The starting design is a nanobody (VHH) of 121 residues, modeled against an ASCH domain-containing protein from Caldilineaceae. It sits with its framework and CDR2 against one helical stretch of the target, while CDR3 reaches between the helices and the neighboring strands. All structures and effects on binding described here are computed estimates, and none has been tested experimentally.

Target sequence, which may be one domain of the protein: MRIVNRRTVIAKHGHADEAVKLLKGGEIVSRVYRSHYGTFDAVALEVEFESVEAMERGWAEWGATAEAEQFMKRWVEITEPGGTNEVWILE

Starting nanobody: QVQLVESGGRLVQTGGSLRLSCAASGDTSGIDEMGWFRQAPGKEREFVAAIRLSDGRAYYADSVAGRFTISRDNAKNTVALQMNSLKPEDTAIYYCAAAEEYGGMLYWPYWGQGTQVTVSS

This is the structural model for those sequences.
Amino acid sequence: MRIVNRRTVIAKHGHADEAVKLLKGGEIVSRVYRSHYGTFDAVALEVEFESVEAMERGWAEWGATAEAEQFMKRWVEITEPGGTNEVWILE
Amino acid sequence: QVQLVESGGRLVQTGGSLRLSCAASGDTSGIDEMGWFRQAPGKEREFVAAIRLSDGRAYYADSVAGRFTISRDNAKNTVALQMNSLKPEDTAIYYCAAAEEYGGMLYWPYWGQGTQVTVSS
Repeated sequence: MRIVNRRTVIAKHGHADEAVKLLKGGEIVSRVYRSHYGTFDAVALEVEFESVEAMERGWAEWGATAEAEQFMKRWVEITEPGGTNEVWILE
Repeated sequence: QVQLVESGGRLVQTGGSLRLSCAASGDTSGIDEMGWFRQAPGKEREFVAAIRLSDGRAYYADSVAGRFTISRDNAKNTVALQMNSLKPEDTAIYYCAAAEEYGGMLYWPYWGQGTQVTVSS
């Protein structure tokens, strides 16, 4: 069952553009969103997976890469902790 | 700072079972998941299994699903990997790892030294 994983975070004030740029710089096919009206500095990433299990394995594998380590060096400096992690079924 | 120590790797025969253990120490309050990766000689490190410490949700690589079980003991900051129906292709160094979530992203900054598992024919 195909799903969309949507992750939404708050960029630290003044850093939403950079957060978007970092998310768009990855090789994973994705959609990146920034709030226009709504929660200030909210940024979202959406990725499609073949299943919840494929999503879980995929993120675990990505998170262990050198690319993820480099990404996280800046990410922790420009985002607030927390956010939301959603899974939606593609009908 | 988190330190991870694996134990339990040894030589076993095909079809056998083995239990690995990993103890976490130091400042473990920020750890969201713990898991196991493995690396065979000449191959890239690959994901094996992980467990979310908040609720115990476990997930597995396809190659081990149904044969391996990850479990946790939050009071002792330990996880275990029960490996059943072992095959020669399970031969590898097994690494414990711990993950933190920040800004919606899960990543694995903490790694153990590895424990060797060898499965003979």

Residues are numbered sequentially along each chain, without an antibody numbering scheme. In the binder's framework, Phe37 and Trp111 rest against target Ala64, Arg45 hydrogen-bonds to that alanine's backbone, and Phe47 covers target Arg57, Ala60 and Glu61. Both chains have an arginine at 57: the binder's, in CDR2, forms a salt bridge with target Glu56, and the target's pairs with binder Asp62. Binder Tyr59 also lies against Glu56. From CDR3, Gly103 and Gly104 make backbone hydrogen bonds, Met105 nestles among mostly aromatic target side chains, and Tyr102, Tyr107 and Trp108 add further contacts.

Each variant carries a single substitution in the binder and is compared with the parent, meaning the best design up to that point.

The first variant is Tyr102Ile, in CDR3, where the tyrosine lies across target Val76, Glu80 and Pro81. Predicted affinity increases, and this variant becomes the parent. The isoleucine keeps Val76, leaves Glu80 and Pro81, and reaches Met72 instead. A compact, branched hydrocarbon may fit these nonpolar helix residues better than the ring does, enough to offset the loss of a backbone hydrogen bond between binder Gly104 and target Gly82.

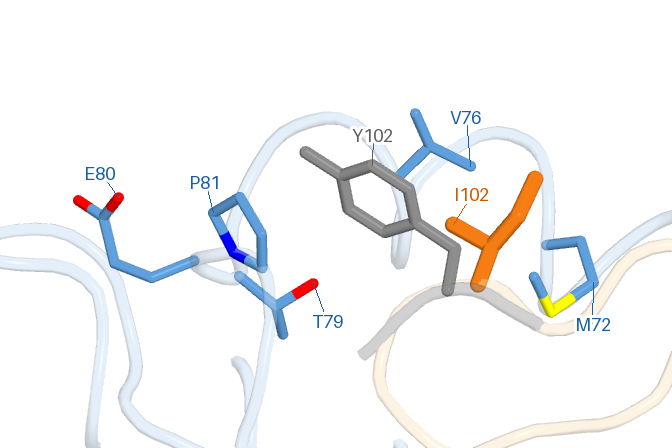
Tyr102Ile beside target Met72, Val76, Glu80 and Pro81, with the old side chain in gray, the new one in orange and target residues in blue. Only one of the repeated predictions is pictured each time, with dashes for its possible hydrogen bonds; some don't hold up in repeat predictions, and the text doesn't count them.

Gly103Met adds a long side chain to a CDR3 residue whose backbone hydrogen-bonds to target Trp75. The result is a large predicted loss. The methionine touches Trp75, Val76, Glu80 and Pro81, but the hydrogen bond disappears and binder Met105 loses its own contact with Trp75. Making room for the side chain probably pushes the loop out of its close fit.

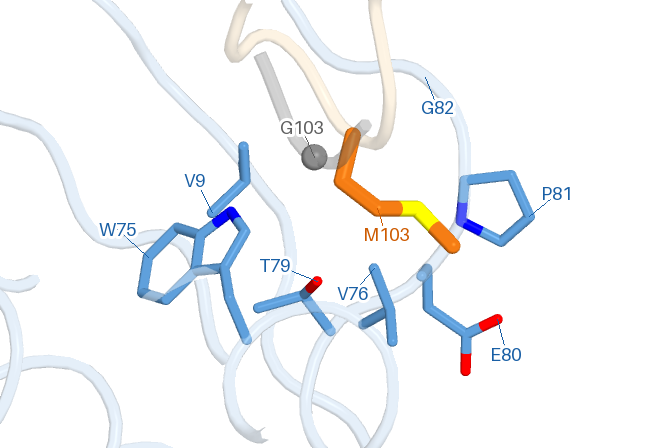
Gly103Met with target Trp75, Val76, Glu80 and Pro81.

Gly103Val tries a shorter, branched residue at the same glycine, the one bonded to target Trp75. Predicted affinity decreases, though less than with methionine. The valine preserves the hydrogen bond and meets target Val9 and Trp75, while binder Ile102 slips off Val76. Keeping the bond is evidently not enough, and even a small side chain may disturb the loop here.

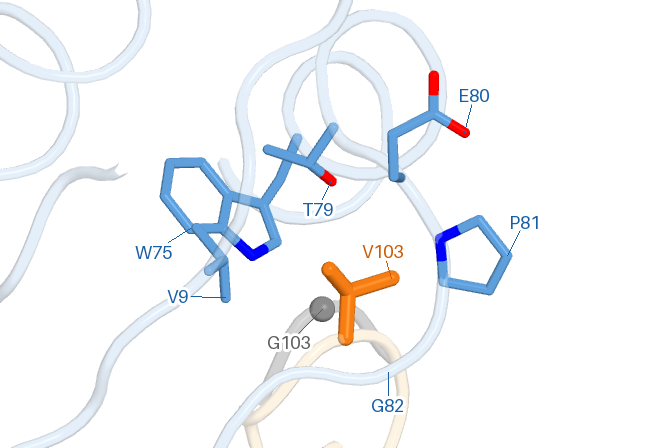
Gly103Val with target Val9 and Trp75.

Near the end of CDR3, Trp108Arg replaces a tryptophan that covers target Gly63 and Ala64, hydrogen-bonds to the backbone of Ala60, and shares a backbone-to-backbone hydrogen bond with Gly63. Predicted affinity falls sharply. Arginine retains the Gly63 bond and lies against Ala60 and Gly63, but loses the Ala60 hydrogen bond and the Ala64 contact. These small residues leave a flat patch of helix, which likely suits a broad ring better than a flexible, charged chain.

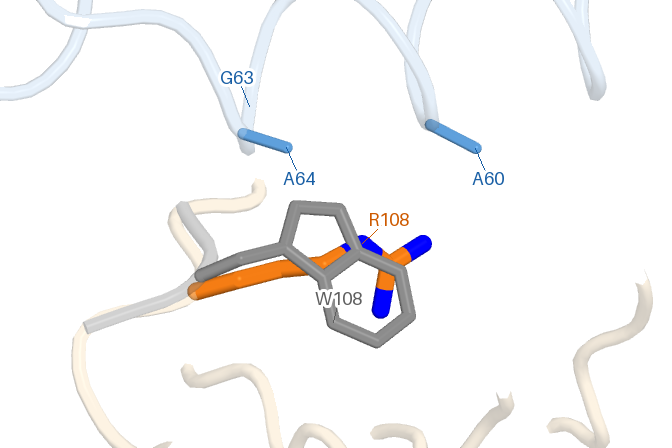
Trp108Arg with target Ala60, Gly63 and Ala64.

Gly103Pro puts a ring into the backbone at the glycine that hydrogen-bonds to target Trp75. This brings a large predicted loss. The complex cannot be modeled with confidence, so there are no dependable new contacts to describe. Proline restricts backbone angles and has no amide hydrogen to donate, and either property could be incompatible with this part of the loop.

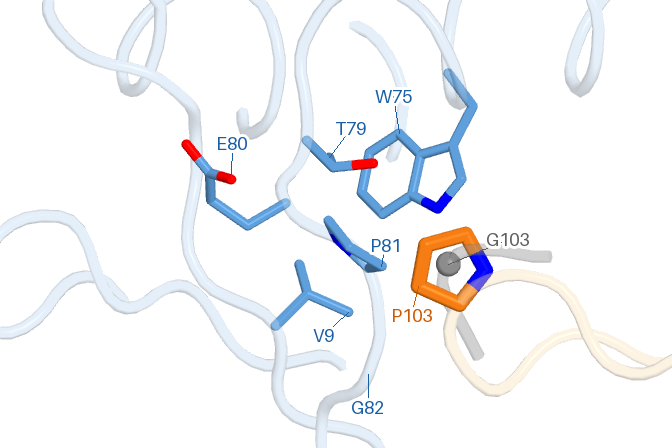
Gly103Pro with target Val9, Trp75 and residues Thr79 to Gly82.

In CDR2, Tyr59Gly removes the ring that rests on target Glu56 and Ala60 in the parent. The predicted loss is large. Glycine only grazes Glu56 and does not reach Ala60, so a patch of helix is probably left uncovered. The extra backbone flexibility could add to the cost.

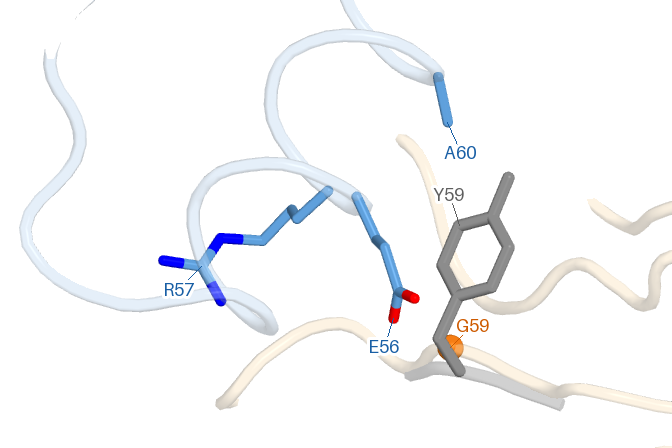
Tyr59Gly with target Glu56, Arg57 and Ala60.

Glu101Arg reverses the charge of a CDR3 residue that makes only marginal contact with target Arg7. Predicted affinity goes down. The new arginine places its positive charge close to that of Arg7, making repulsion the likely cause. Charge acts over a distance, so a residue can matter even when it contributes little packing.

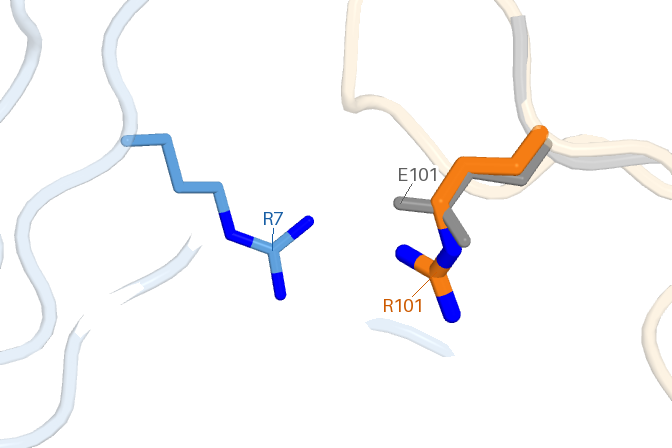
Glu101Arg with target Arg7.

Tyr59Asn substitutes a small polar amide for the CDR2 ring lying over target Glu56 and Ala60. Predicted affinity decreases steeply. Asparagine still sits against Glu56 but, like glycine, misses Ala60. Together the two variants suggest that this position needs enough size to span both residues.

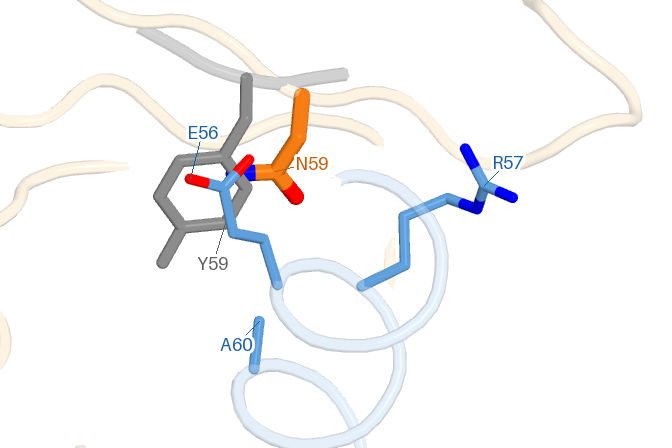
Tyr59Asn with target Glu56, Arg57 and Ala60.

Leu106Gln changes a CDR3 leucine that lightly brushes target Arg7, Trp59, Ala60, Trp62 and Gly63. Predicted affinity is essentially unchanged, and the parent is kept. Glutamine makes similarly faint contacts with all of these except Trp59. Since a polar side chain of comparable size serves about as well, hydrophobic burial seems unimportant here.

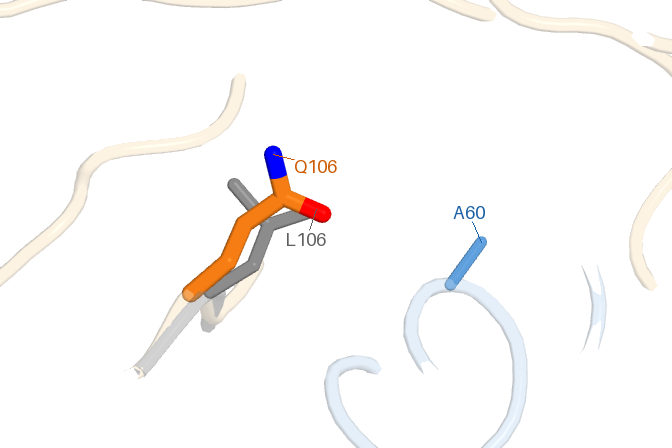
Leu106Gln with target Ala60.

Leu106Ala shortens the same leucine, with its light contacts around target Trp59 to Gly63, to a methyl group. This is a predicted loss. Alanine remains loosely near Arg7, Trp62 and Gly63 and no longer reaches Trp59 or Ala60. Such weak contacts explain little, but the longer side chains of leucine and glutamine may fill space or support the loop in a way alanine cannot.

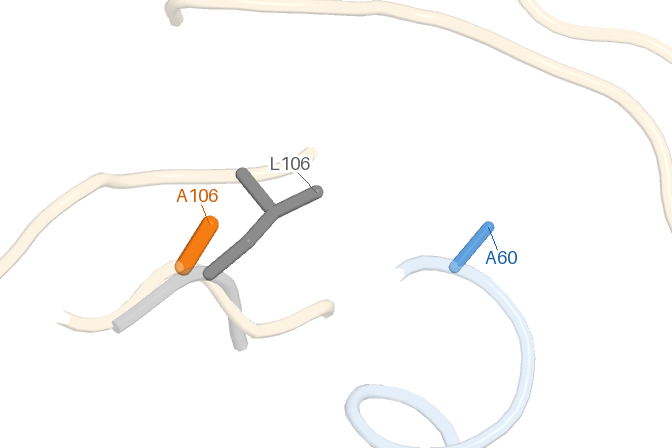
Leu106Ala with target Ala60.

Met105Trp enlarges the CDR3 residue that sits in the pocket formed by target Trp59, Trp62, Phe71 and Trp75. There is no appreciable change in predicted affinity, so methionine stays. The tryptophan touches all of those residues as well as target Arg7, Leu23, Leu45 and Met72. Meanwhile, binder Ile102 loses Val76 and Gly103 loses its hydrogen bond to Trp75. The fuller pocket appears to be paid for by a poorer fit in the rest of the loop.

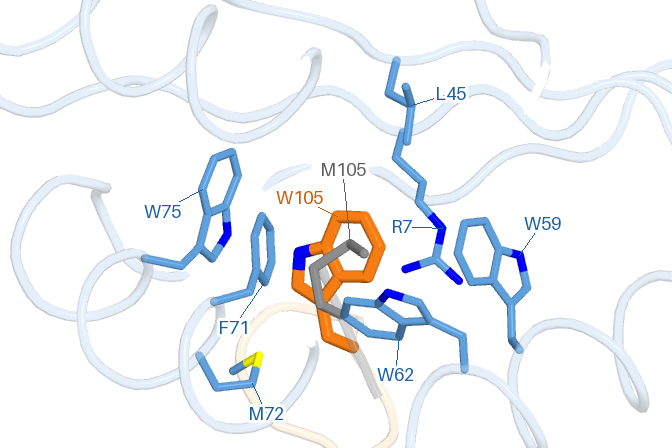
Met105Trp with target Arg7, Leu45, Trp59, Trp62, Phe71, Met72 and Trp75.

Gly104Leu adds a side chain to the CDR3 glycine whose backbone hydrogen-bonds to target Arg7. The variant shows a predicted gain and becomes the parent, now carrying Tyr102Ile/Gly104Leu. Leucine preserves the hydrogen bond and settles against Arg7, Val9, Gly83 and Thr84, on the target's strands and an adjoining loop. It probably fills space that glycine leaves empty, and it does so without costing any other contact. Two adjacent glycines can thus respond very differently to added bulk.

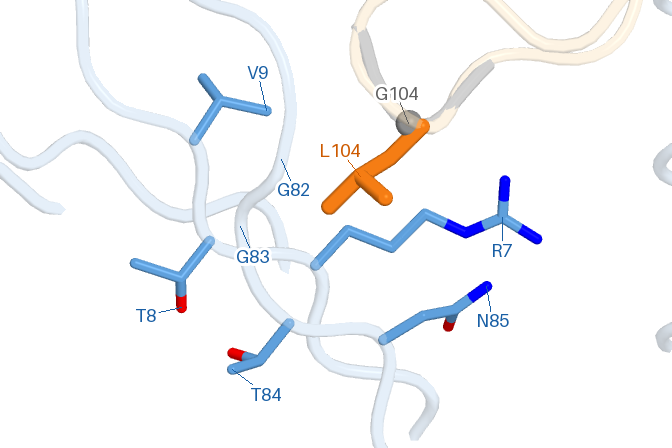
Gly104Leu with target Arg7, Val9, Gly83 and Thr84.

Ile102Leu moves the branch point of the side chain that contacts target Met72 and Val76. Predicted affinity drops substantially. The nanobody is modeled in a different pose, in which Leu102 lies against target Glu56, Trp59 and Ala60 and its backbone hydrogen-bonds to Arg7. With the whole binder repositioned, the loss cannot be assigned to one contact. The earlier gain at this position may depend on isoleucine's particular shape as well as its hydrophobicity.

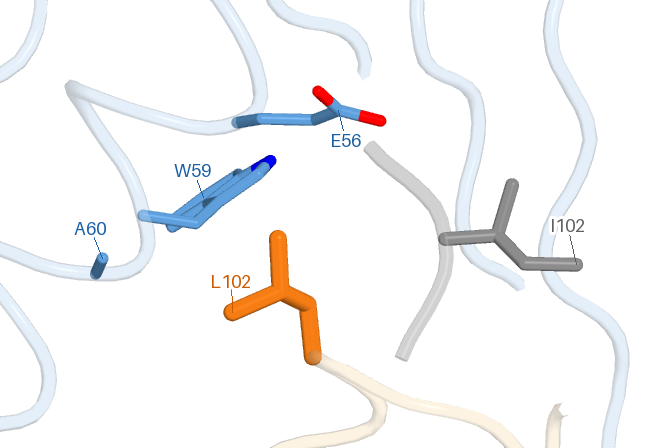
Ile102Leu with target Glu56, Trp59 and Ala60, the parent superimposed on the variant's pose.

Tyr59Arg brings a long, positively charged side chain to the CDR2 site over target Glu56 and Ala60. A predicted loss follows. The arginine lies along Glu56 and forms a salt bridge with it, but Ala60 is no longer touched from this position, and binder Arg57 loses its own bridge to Glu56. Binder Phe37 gains contact with Ala60, while binder Asp62 makes a backbone hydrogen bond to target Glu53 and comes close to its negative charge. One salt bridge seems merely to replace another, at the price of the ring's packing and a new repulsion.

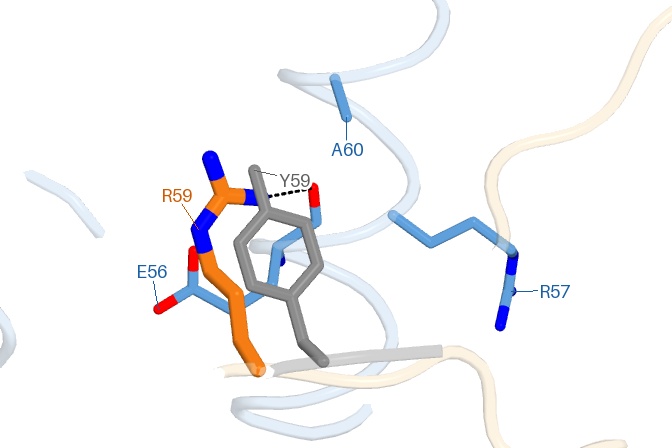
Tyr59Arg with target Glu56, Arg57 and Ala60.

Tyr107Asn exchanges the CDR3 tyrosine that contacts target Gly63 and Met72 for a small polar residue. The outcome is a large decrease in predicted affinity. No reliable binding arrangement emerges, which leaves the cause uncertain. The ring bridges two helical segments of the target and may also brace CDR3, and asparagine is probably too short for either role.

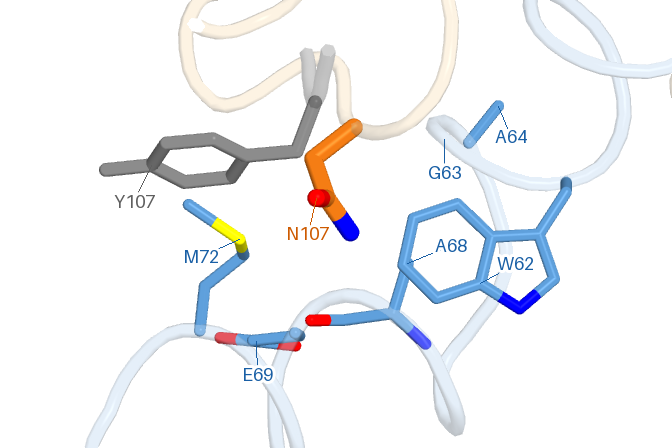
Tyr107Asn superimposed on the parent's pose, with target Trp62, Gly63, Ala64 and Met72.

Gly103Thr places a small, branched, polar side chain at the glycine that hydrogen-bonds to target Trp75. The predicted loss is large, and the binder's placement is too uncertain to interpret. Threonine resembles valine in shape, and the contacts cannot show why its loss is greater, though the two are made in different parents. All the substitutions tried here are consistent with a need for glycine's small size or backbone freedom.

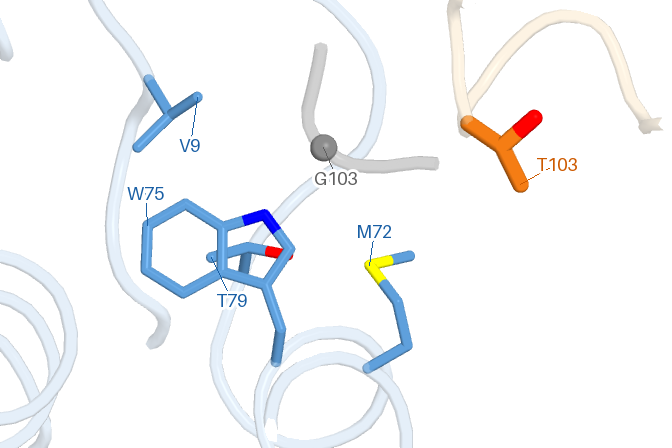
Gly103Thr superimposed on the parent's pose, with target Val9, Met72, Trp75 and Thr79.

Leu106Val shortens the leucine, which in this parent skims target Trp59, Trp62 and Gly63, and moves its branch next to the backbone. Predicted affinity decreases markedly. Valine makes firmer contact with Trp59, and binder Trp108 gains packing against Ala60. However, Trp108 loses its backbone hydrogen bond with Gly63, and binder Met105 comes away from Trp75. Branching so close to the backbone may distort the loop, which would fit the tolerance for glutamine and the milder loss with alanine.

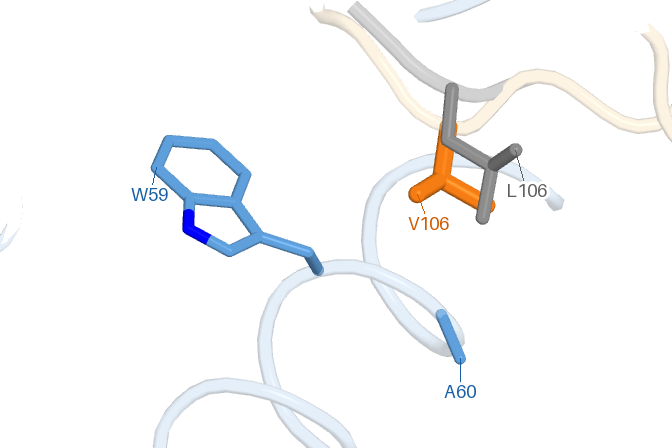
Leu106Val with target Trp59 and Ala60.

The best design overall is Tyr102Ile/Gly104Leu, with a large predicted gain in affinity over the starting nanobody and a confidently modeled interface.

Final nanobody: QVQLVESGGRLVQTGGSLRLSCAASGDTSGIDEMGWFRQAPGKEREFVAAIRLSDGRAYYADSVAGRFTISRDNAKNTVALQMNSLKPEDTAIYYCAAAEEIGLMLYWPYWGQGTQVTVSS

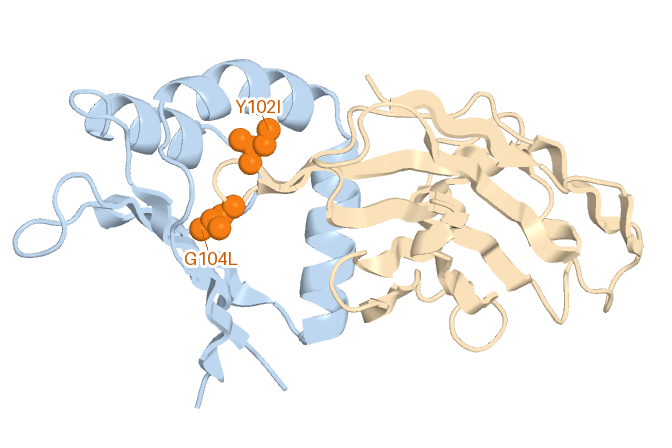
The final complex, with the target in pale blue, the binder in pale orange and the side chains that differ from the starting design as orange spheres.

Against this target, the predictions favor a CDR3 that adds nonpolar packing while keeping its backbone hydrogen bonds to target Arg7, Gly63 and Trp75. At binder position 102 they favor isoleucine, against target Met72 and Val76, and at 104 leucine, against Arg7, Val9, Gly83 and Thr84. The residue between them is best left as glycine. Position 105 suits a large hydrophobic residue in the target's aromatic pocket, where methionine does as well as tryptophan. Position 106 accepts leucine or glutamine, both fairly long and unbranched next to the backbone.

Along the target's helices, the models prefer the binder's aromatic rings: Tyr59 over Glu56 and Ala60, Tyr107 between Gly63 and Met72, and Trp108 over Gly63 and Ala64. The framework contacts and the salt bridges from binder Arg57 and Asp62 persist in the final design, although those residues are never substituted. The predictions argue against replacing these rings with small or charged residues, placing a positive charge near target Arg7, and treating leucine, isoleucine and valine as interchangeable. Extra contacts at one position bring no predicted benefit in the variants where neighboring residues lose theirs.